The target is a bacterial HEPN domain-containing protein.

Target sequence: MNEKKLKAAISEAERFLSRAKELGKLLSEQEKKRIPGEIFYRDHFPKECGSVRRASMDLTRALSDLRRYD

Starting minibinder sequence: MPLFKFLSSELKKIVKEYNKTGKEMEAYNKFDALVSGFSEDTKDILWYALFFMIPNSNEAAWGPAYKVIEMAAKAQ

The two are predicted to dock like this:
């Protein structure tokens, strides 16, 4: 484990957290606006969902690299 | 729309390989290479589309994914 790999993992973790918090706000706001009796529909935040999923993959790659023996 | 057909075909290949191997990071790396020239918003939308395609290897279920791919093709 070296400082460069650790810094990269920290950076990706911060980016993931920021994207996850943004999506969390949108999901919370959507739930507050739900009309009683409304039929549940699929989430309409494809960009934000994709952003969180991509950030999670980038973080996974950084963490995997961090854990390598050499 | 040639870009739509190209993206649909390439994403389908990535999904089929992932469903055979289970190697998600390999699929992500192939996706990342495919979309390297697109905007970050477009990459986000396209990765979301691929997520719909993975559990539904039957193209009949890909309607929502194809709509998202079309949006990405028009944004280019």
């Amino acid at each position: 484990m070296n400082e460069k790999k650790l810094k990269a993992a920290i950076s990706e973790a911060e980016r993931f957290l920021s994207r996850a918090k943004e999506l969390g706000k949108l999901l919370s706001e959507q739930e507050k606006k739900r009309i009683p009796g409304e039929i549940f529909y699929r989430d309409h935040f494809p960009k934000e969902c994709g952003s969180v999923r991509r950030a999670s993959m980038d973080l996974t790659r950084a963490l995997s690299d961090l854990r390598r023996y050499d | 729309m040639p870009l739509f057909k190209f993206l649909s075909s390439e994403l389908k290949k990535i999904v089929k390989e992932y469903n055979k191997t289970g190697k998600e990071m390999e699929a992500y790396n192939k996706f990342d290479a495919l979309v390297s020239g697109f905007s970050e918003d477009t990459k986000d939308i396209l990765w979301y589309a691929l997520f719909f395609m993975i559990p539904n290897s039957n193209e009949a279920a890909w309607g929502p994914a194809y709509k998202v791919i079309e949006m990405a093709a028009k944004a280019q």

However plausible they look, the structures and binding effects described here are all predictions, not measurements.

The first mutant, P55D, is computed to be favorable. The binder's Pro55, in helix 3, has no steady contact with the target, while aspartate just reaches the target's Arg53. The binder's Asp44 also gains a hydrogen bond to target Ser51. A negative charge near arginine may help, as may removing proline from a helix. This mutant becomes the parent sequence, the baseline for comparison until something improves on it.

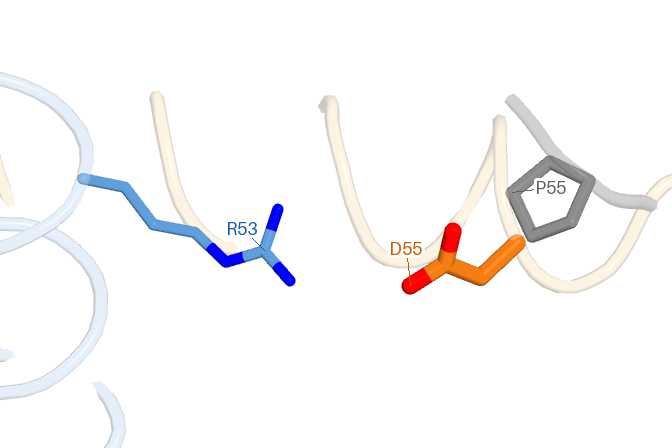
P55D beside target Arg53, with the old side chain in gray, the new one in orange and the target's residues in blue. Dashes in these pictures mark polar contacts in a single prediction; some don't hold up in repeat predictions, and the text doesn't count them.

D44L is computed to be strongly unfavorable. In the parent sequence, Asp44 of helix 3 nestles against the target's Lys47, Gly50 and Ser51, hydrogen bonds to that serine and forms a salt bridge with Arg54. Leucine is similar in size but can make neither polar interaction, which may be why the mutant cannot be placed reliably on the target. Aspartate stays.

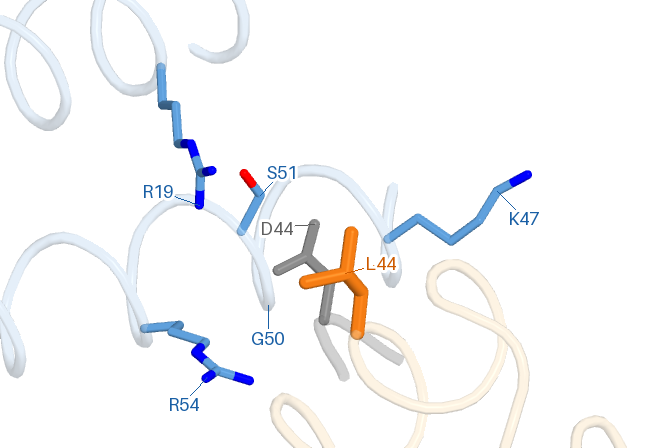
D44L with target Lys47, Gly50, Ser51 and Arg54.

In helix 4, A72V is computed to be about neutral. Neither alanine nor the larger valine makes lasting contact with the target, and the replacement is not kept.

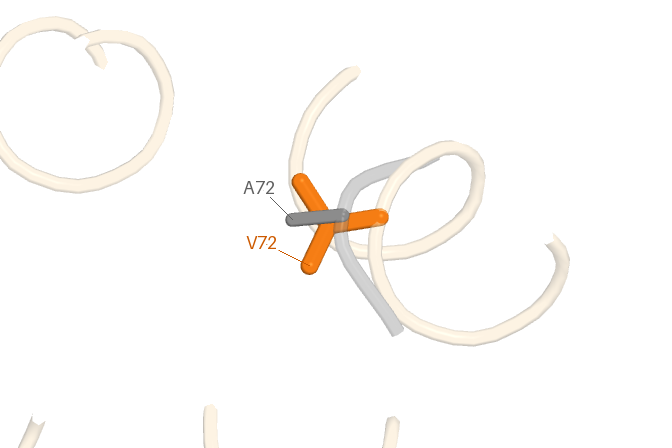
A72V, with no target residue near enough to draw.

M1N also leaves predicted binding essentially unchanged. The binder's first residue lies in a loop and does not engage the target as either methionine or asparagine. The parent sequence keeps Met1.

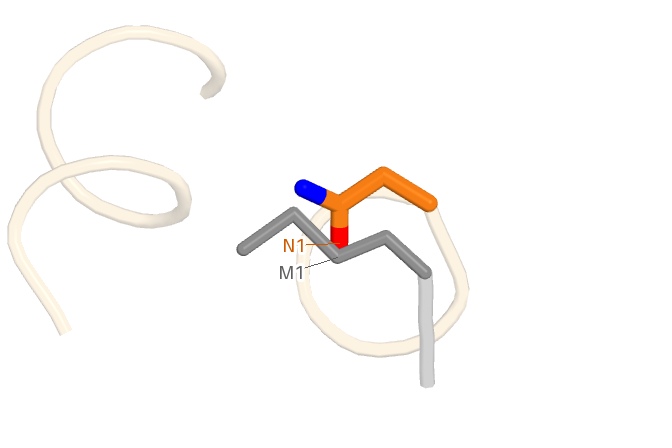
M1N, with no target residue close enough to show.

For D44E, the computed effect is strongly unfavorable, and no dependable bound arrangement emerges. Glutamate keeps the charge that the binder's Asp44 offers to target Arg54, but carries it one carbon farther out. Charge alone is evidently not enough: the close fit against the target's Gly50 and Ser51 probably calls for the shorter side chain, which is retained.

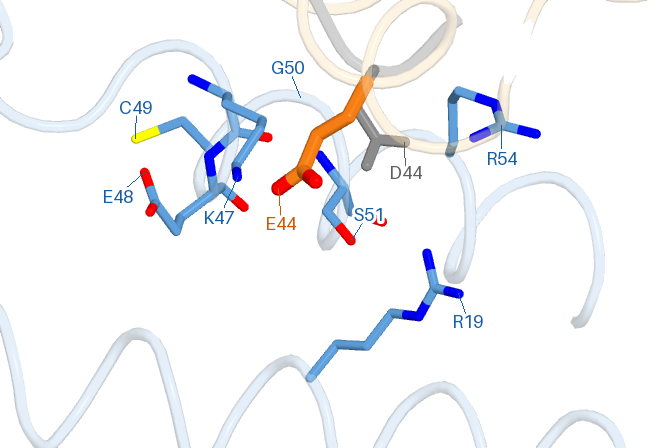
D44E laid onto the parent's pose, with target residues including Lys47, Gly50, Ser51 and Arg54.

D44Y is likewise computed to be highly unfavorable and is dropped. Its position on the target is uncertain, so there are no new contacts to interpret. A bulky, uncharged ring presumably fits poorly beside the target's Gly50 and Ser51, and it cannot replace the salt bridge to Arg54.

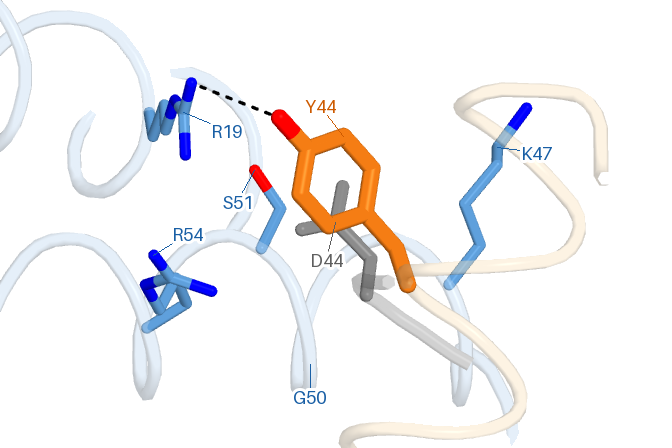
D44Y with target Lys47, Gly50, Ser51 and Arg54.

One position along helix 3, I45Y is computed to be favorable. Isoleucine touches only the target's Lys47, whereas tyrosine rests against both Lys47 and Pro46. Aromatic rings often sit well against proline, so the broader contact is a likely source of the gain. I45Y joins P55D in the parent sequence.

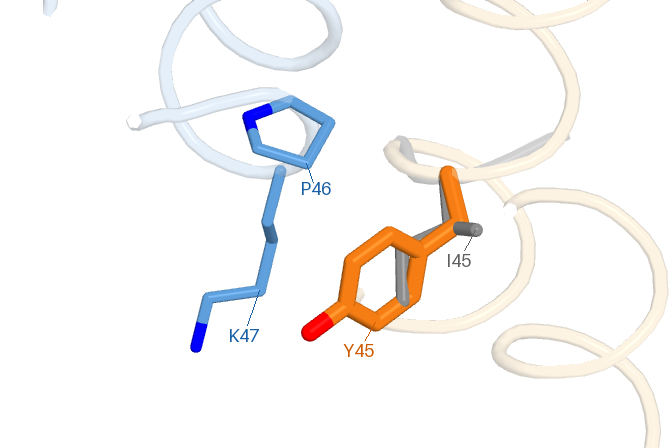
I45Y beside target Pro46 and Lys47.

Tried on this updated parent sequence, A72V is again computed to be neutral. Position 72 still has no steady partner on the target. The binder's nearby Val68 loses its contact with target Pro46 at no evident cost, and alanine stays.

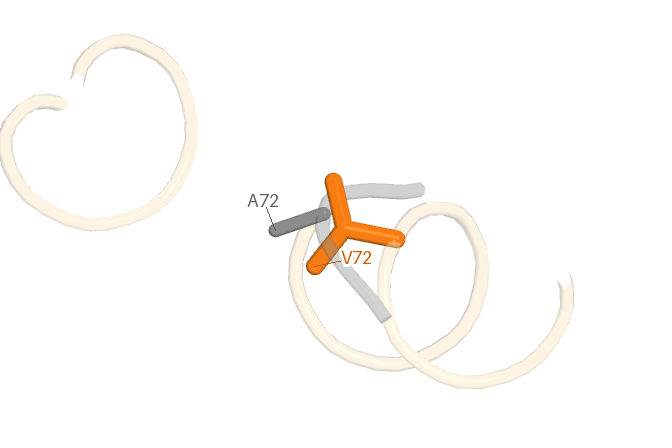
A72V, with no target residue within drawing range.

Y28N, in helix 2, is computed to be very unfavorable. The binder's Tyr28 lies across the target's Arg54, Met57, Asp58 and Arg61 and hydrogen bonds to Asp58. Asparagine keeps only the Met57 contact, suggesting that it is too small to span this stretch of target helix. The replacement is discarded.

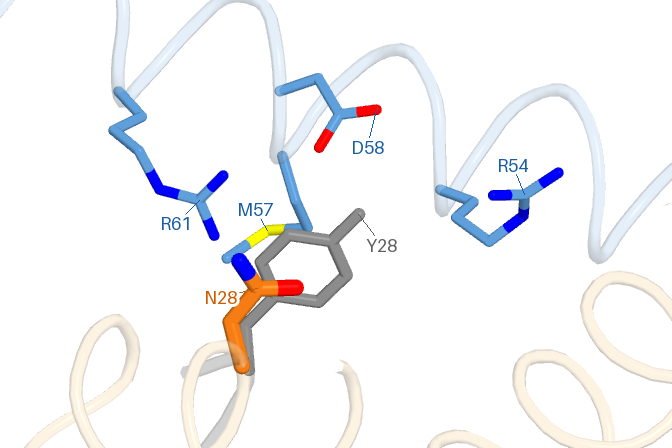
Y28N with target Arg54, Met57, Asp58 and Arg61.

Y28H is computed to be unfavorable too, though less severely. Histidine still meets the target's Met57, Asp58 and Arg61, and hydrogen bonds to the latter two, but it no longer reaches Arg54. Elsewhere, the binder's Met25 and Val68 lose touch with target Met57 and Pro46, respectively. The smaller ring seems to do only part of tyrosine's job, and Tyr28 remains.

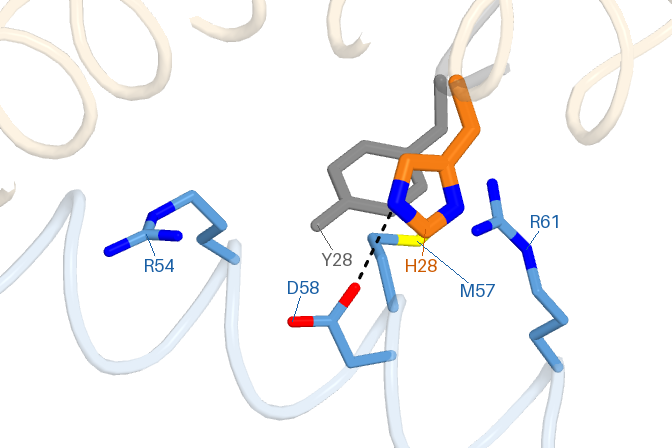
Y28H with target Arg54, Met57, Asp58 and Arg61.

In helix 3, K43Q has an unfavorable computed effect and is not kept. The binder's Lys43 leans against target Arg54 despite their shared positive charge. Glutamine removes that repulsion and adds a hydrogen bond, which looks attractive locally. However, the binder's Tyr28 loses its packing against target Arg54 and Asp58, and its Met25 parts from target Thr60. Lysine may help hold the neighboring interface in shape.

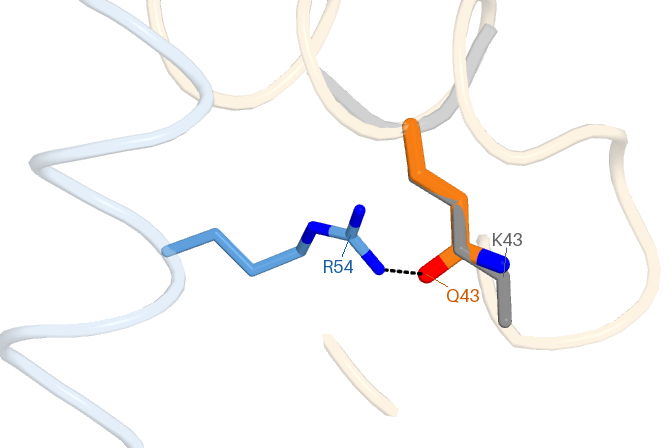
K43Q beside target Arg54.

D44T is computed to be strongly unfavorable. Where the binder's Asp44 contacts target Lys47, Gly50 and Ser51 and pairs with Arg54, threonine makes no steady contact, and the binder sits differently on the target. Together with the other replacements here, this suggests that the site needs both the charge and the compact shape of aspartate. The parent sequence is unchanged.

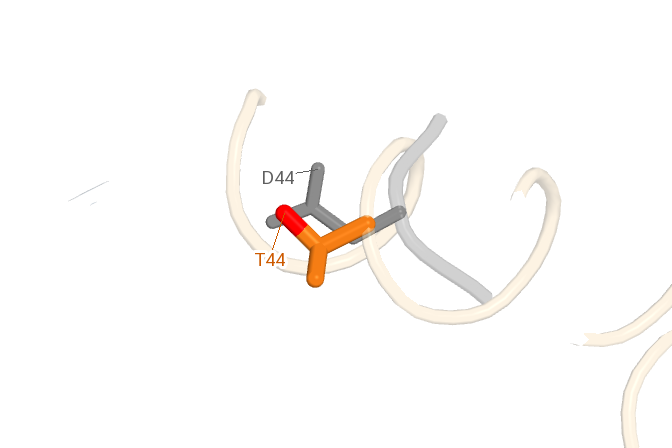
D44T, with the parent binder laid onto the mutant's pose and no target residue near enough to draw.

The computed result for Y28E is also strongly unfavorable. Glutamate keeps contact with the target's Met57 and forms a salt bridge with Arg61, but gives up Arg54 and Asp58. The binder's Glu24 and Met25 both lose target Met57, and Met25 loses target Thr60 as well. A new charge pair apparently cannot make up for the broad coverage of tyrosine, which stays.

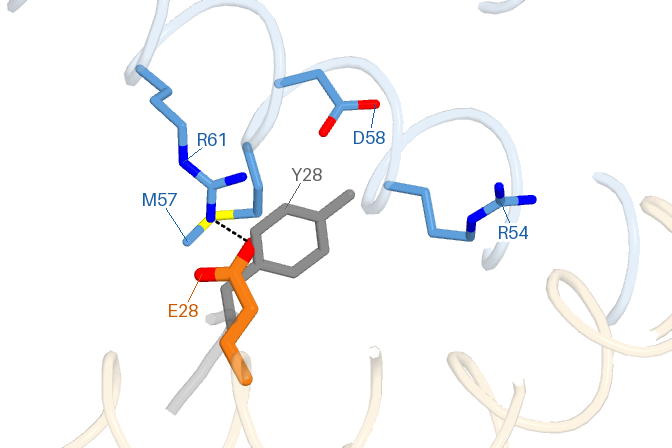
Y28E with target Arg54, Met57, Asp58 and Arg61.

E24G, in helix 2, is computed to be highly unfavorable and is set aside. The binder's Glu24 rests against target Met57, while glycine has no side chain to offer. Its neighbor Met25 also loses the target's Met57, Thr60 and Arg61. New contacts along helix 3, including a salt bridge from binder Asp55 to target Arg53, do not compensate. Glycine's flexibility may loosen this part of helix 2.

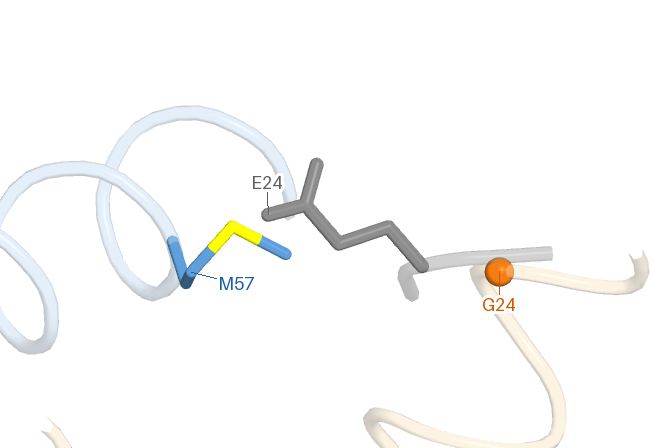
E24G beside target Met57.

F51D, in helix 3, is computed to be roughly neutral. Phenylalanine lies against the target's Arg53, and aspartate keeps that contact while adding a salt bridge. The binder's Phe31 also picks up a contact with target Arg54. Trading aromatic surface for charge pairing appears to be an even exchange, and the parent sequence keeps Phe51.

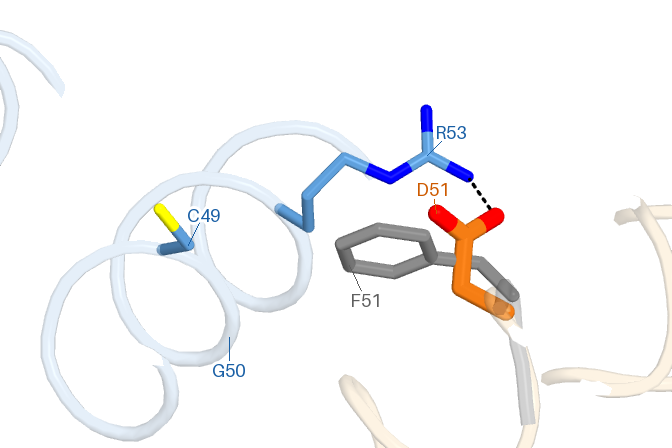
F51D with target Cys49, Gly50 and Arg53.

Back in helix 2, N29Y is computed to be unfavorable. Asparagine hydrogen bonds to the target's Arg61, whereas tyrosine only presses against it. The binder's adjacent Tyr28 also loses contact with target Arg54 and Arg61. The missing bond and the disturbance from a second large ring could both contribute. Asn29 is retained.

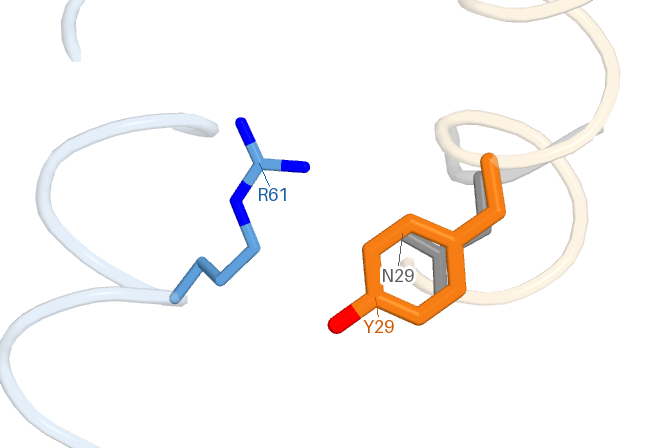
N29Y beside target Arg61.

K43T is computed to be very unfavorable and is not carried forward. Threonine still touches target Arg54, without lysine's like charge. As with glutamine, though, the binder's Tyr28 loses packing against target Arg54 and Asp58, and its Met25 loses target Thor60. The larger penalty might reflect the absence of glutamine's hydrogen bond, or the poorer fit of a short, branched residue in a helix.

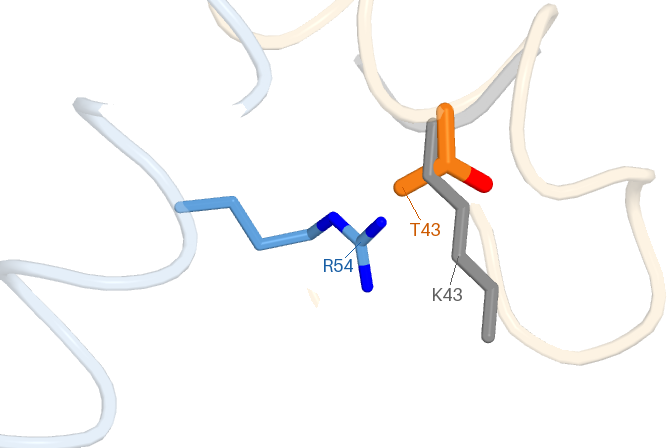
K43T beside target Arg54.

W47A, in helix 3, is computed to be favorable. Tryptophan contacts the target's Arg53, Arg54 and Met57, while alanine sits against Gly50 and Arg54. The binder's Phe51 now reaches target Met57, although its Tyr28 loses target Arg61. These contacts do not clearly explain the gain, but a small side chain may let the helices settle together more comfortably. The replacement is kept.

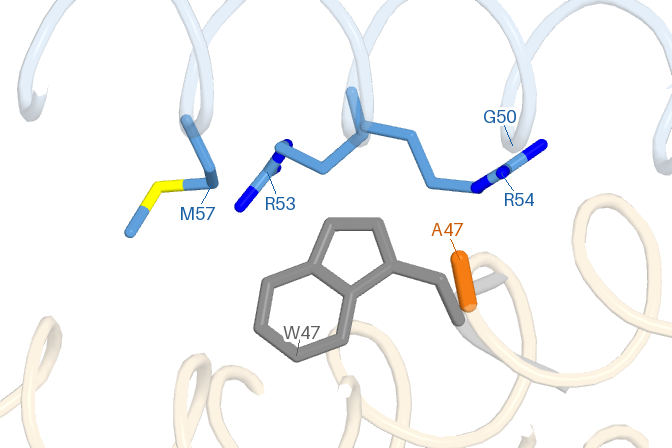
W47A with target Gly50, Arg53, Arg54 and Met57.

The best design overall is P55D+I45Y+W47A, which is computed to be far more favorable than the starting sequence and has a confidently predicted interface.

Final sequence: MPLFKFLSSELKKIVKEYNKTGKEMEAYNKFDALVSGFSEDTKDYLAYALFFMIDNSNEAAWGPAYKVIEMAAKAQ

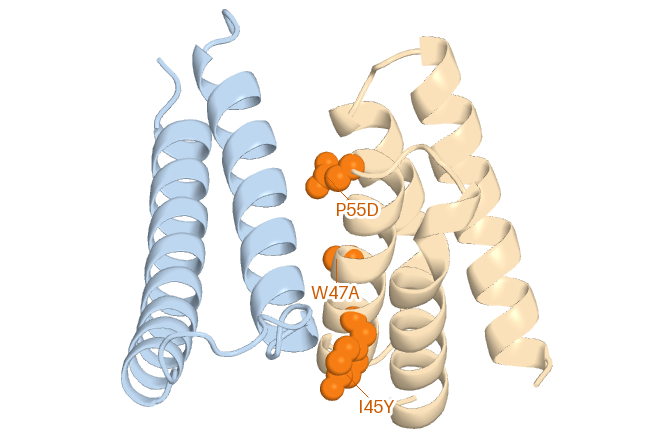
The whole final complex, with the target in pale blue, the binder in pale orange and the side chains that differ from the start as orange spheres.

Against this target, the predictions favor a binder that meets a row of positive side chains with well-placed acids. The binder's Glu40 and Asp44 pair with target Arg54, its Asp41 with target Lys47, its Asp32 with target Arg61 and its Asp55 with target Arg53. Position 44 is especially demanding: leucine, tyrosine, threonine and even glutamate all carry large predicted penalties.

Around those charges, the models reward a close fit. On helix 2 they favor Tyr28, spanning the target's Arg54, Met57 and Asp58, with the binder's Glu24 and Met25 covering target Met57 and its Asn29 hydrogen bonding to target Arg61. On helix 3 they prefer tyrosine at 45, which joins the binder's Tyr48 against target Pro46, and a small alanine at 47, opposite target Gly50. Position 51 accepts either phenylalanine or aspartate, and the replacements tried at 1 and 72 make little difference.

The predictions argue against shrinking the binder's Tyr28, placing glycine at 24 or a bulky ring at 29, and swapping Lys43 for a shorter neutral residue merely to relieve a like-charge contact. A new hydrogen bond or salt bridge is not expected to help if the surrounding packing is lost in exchange.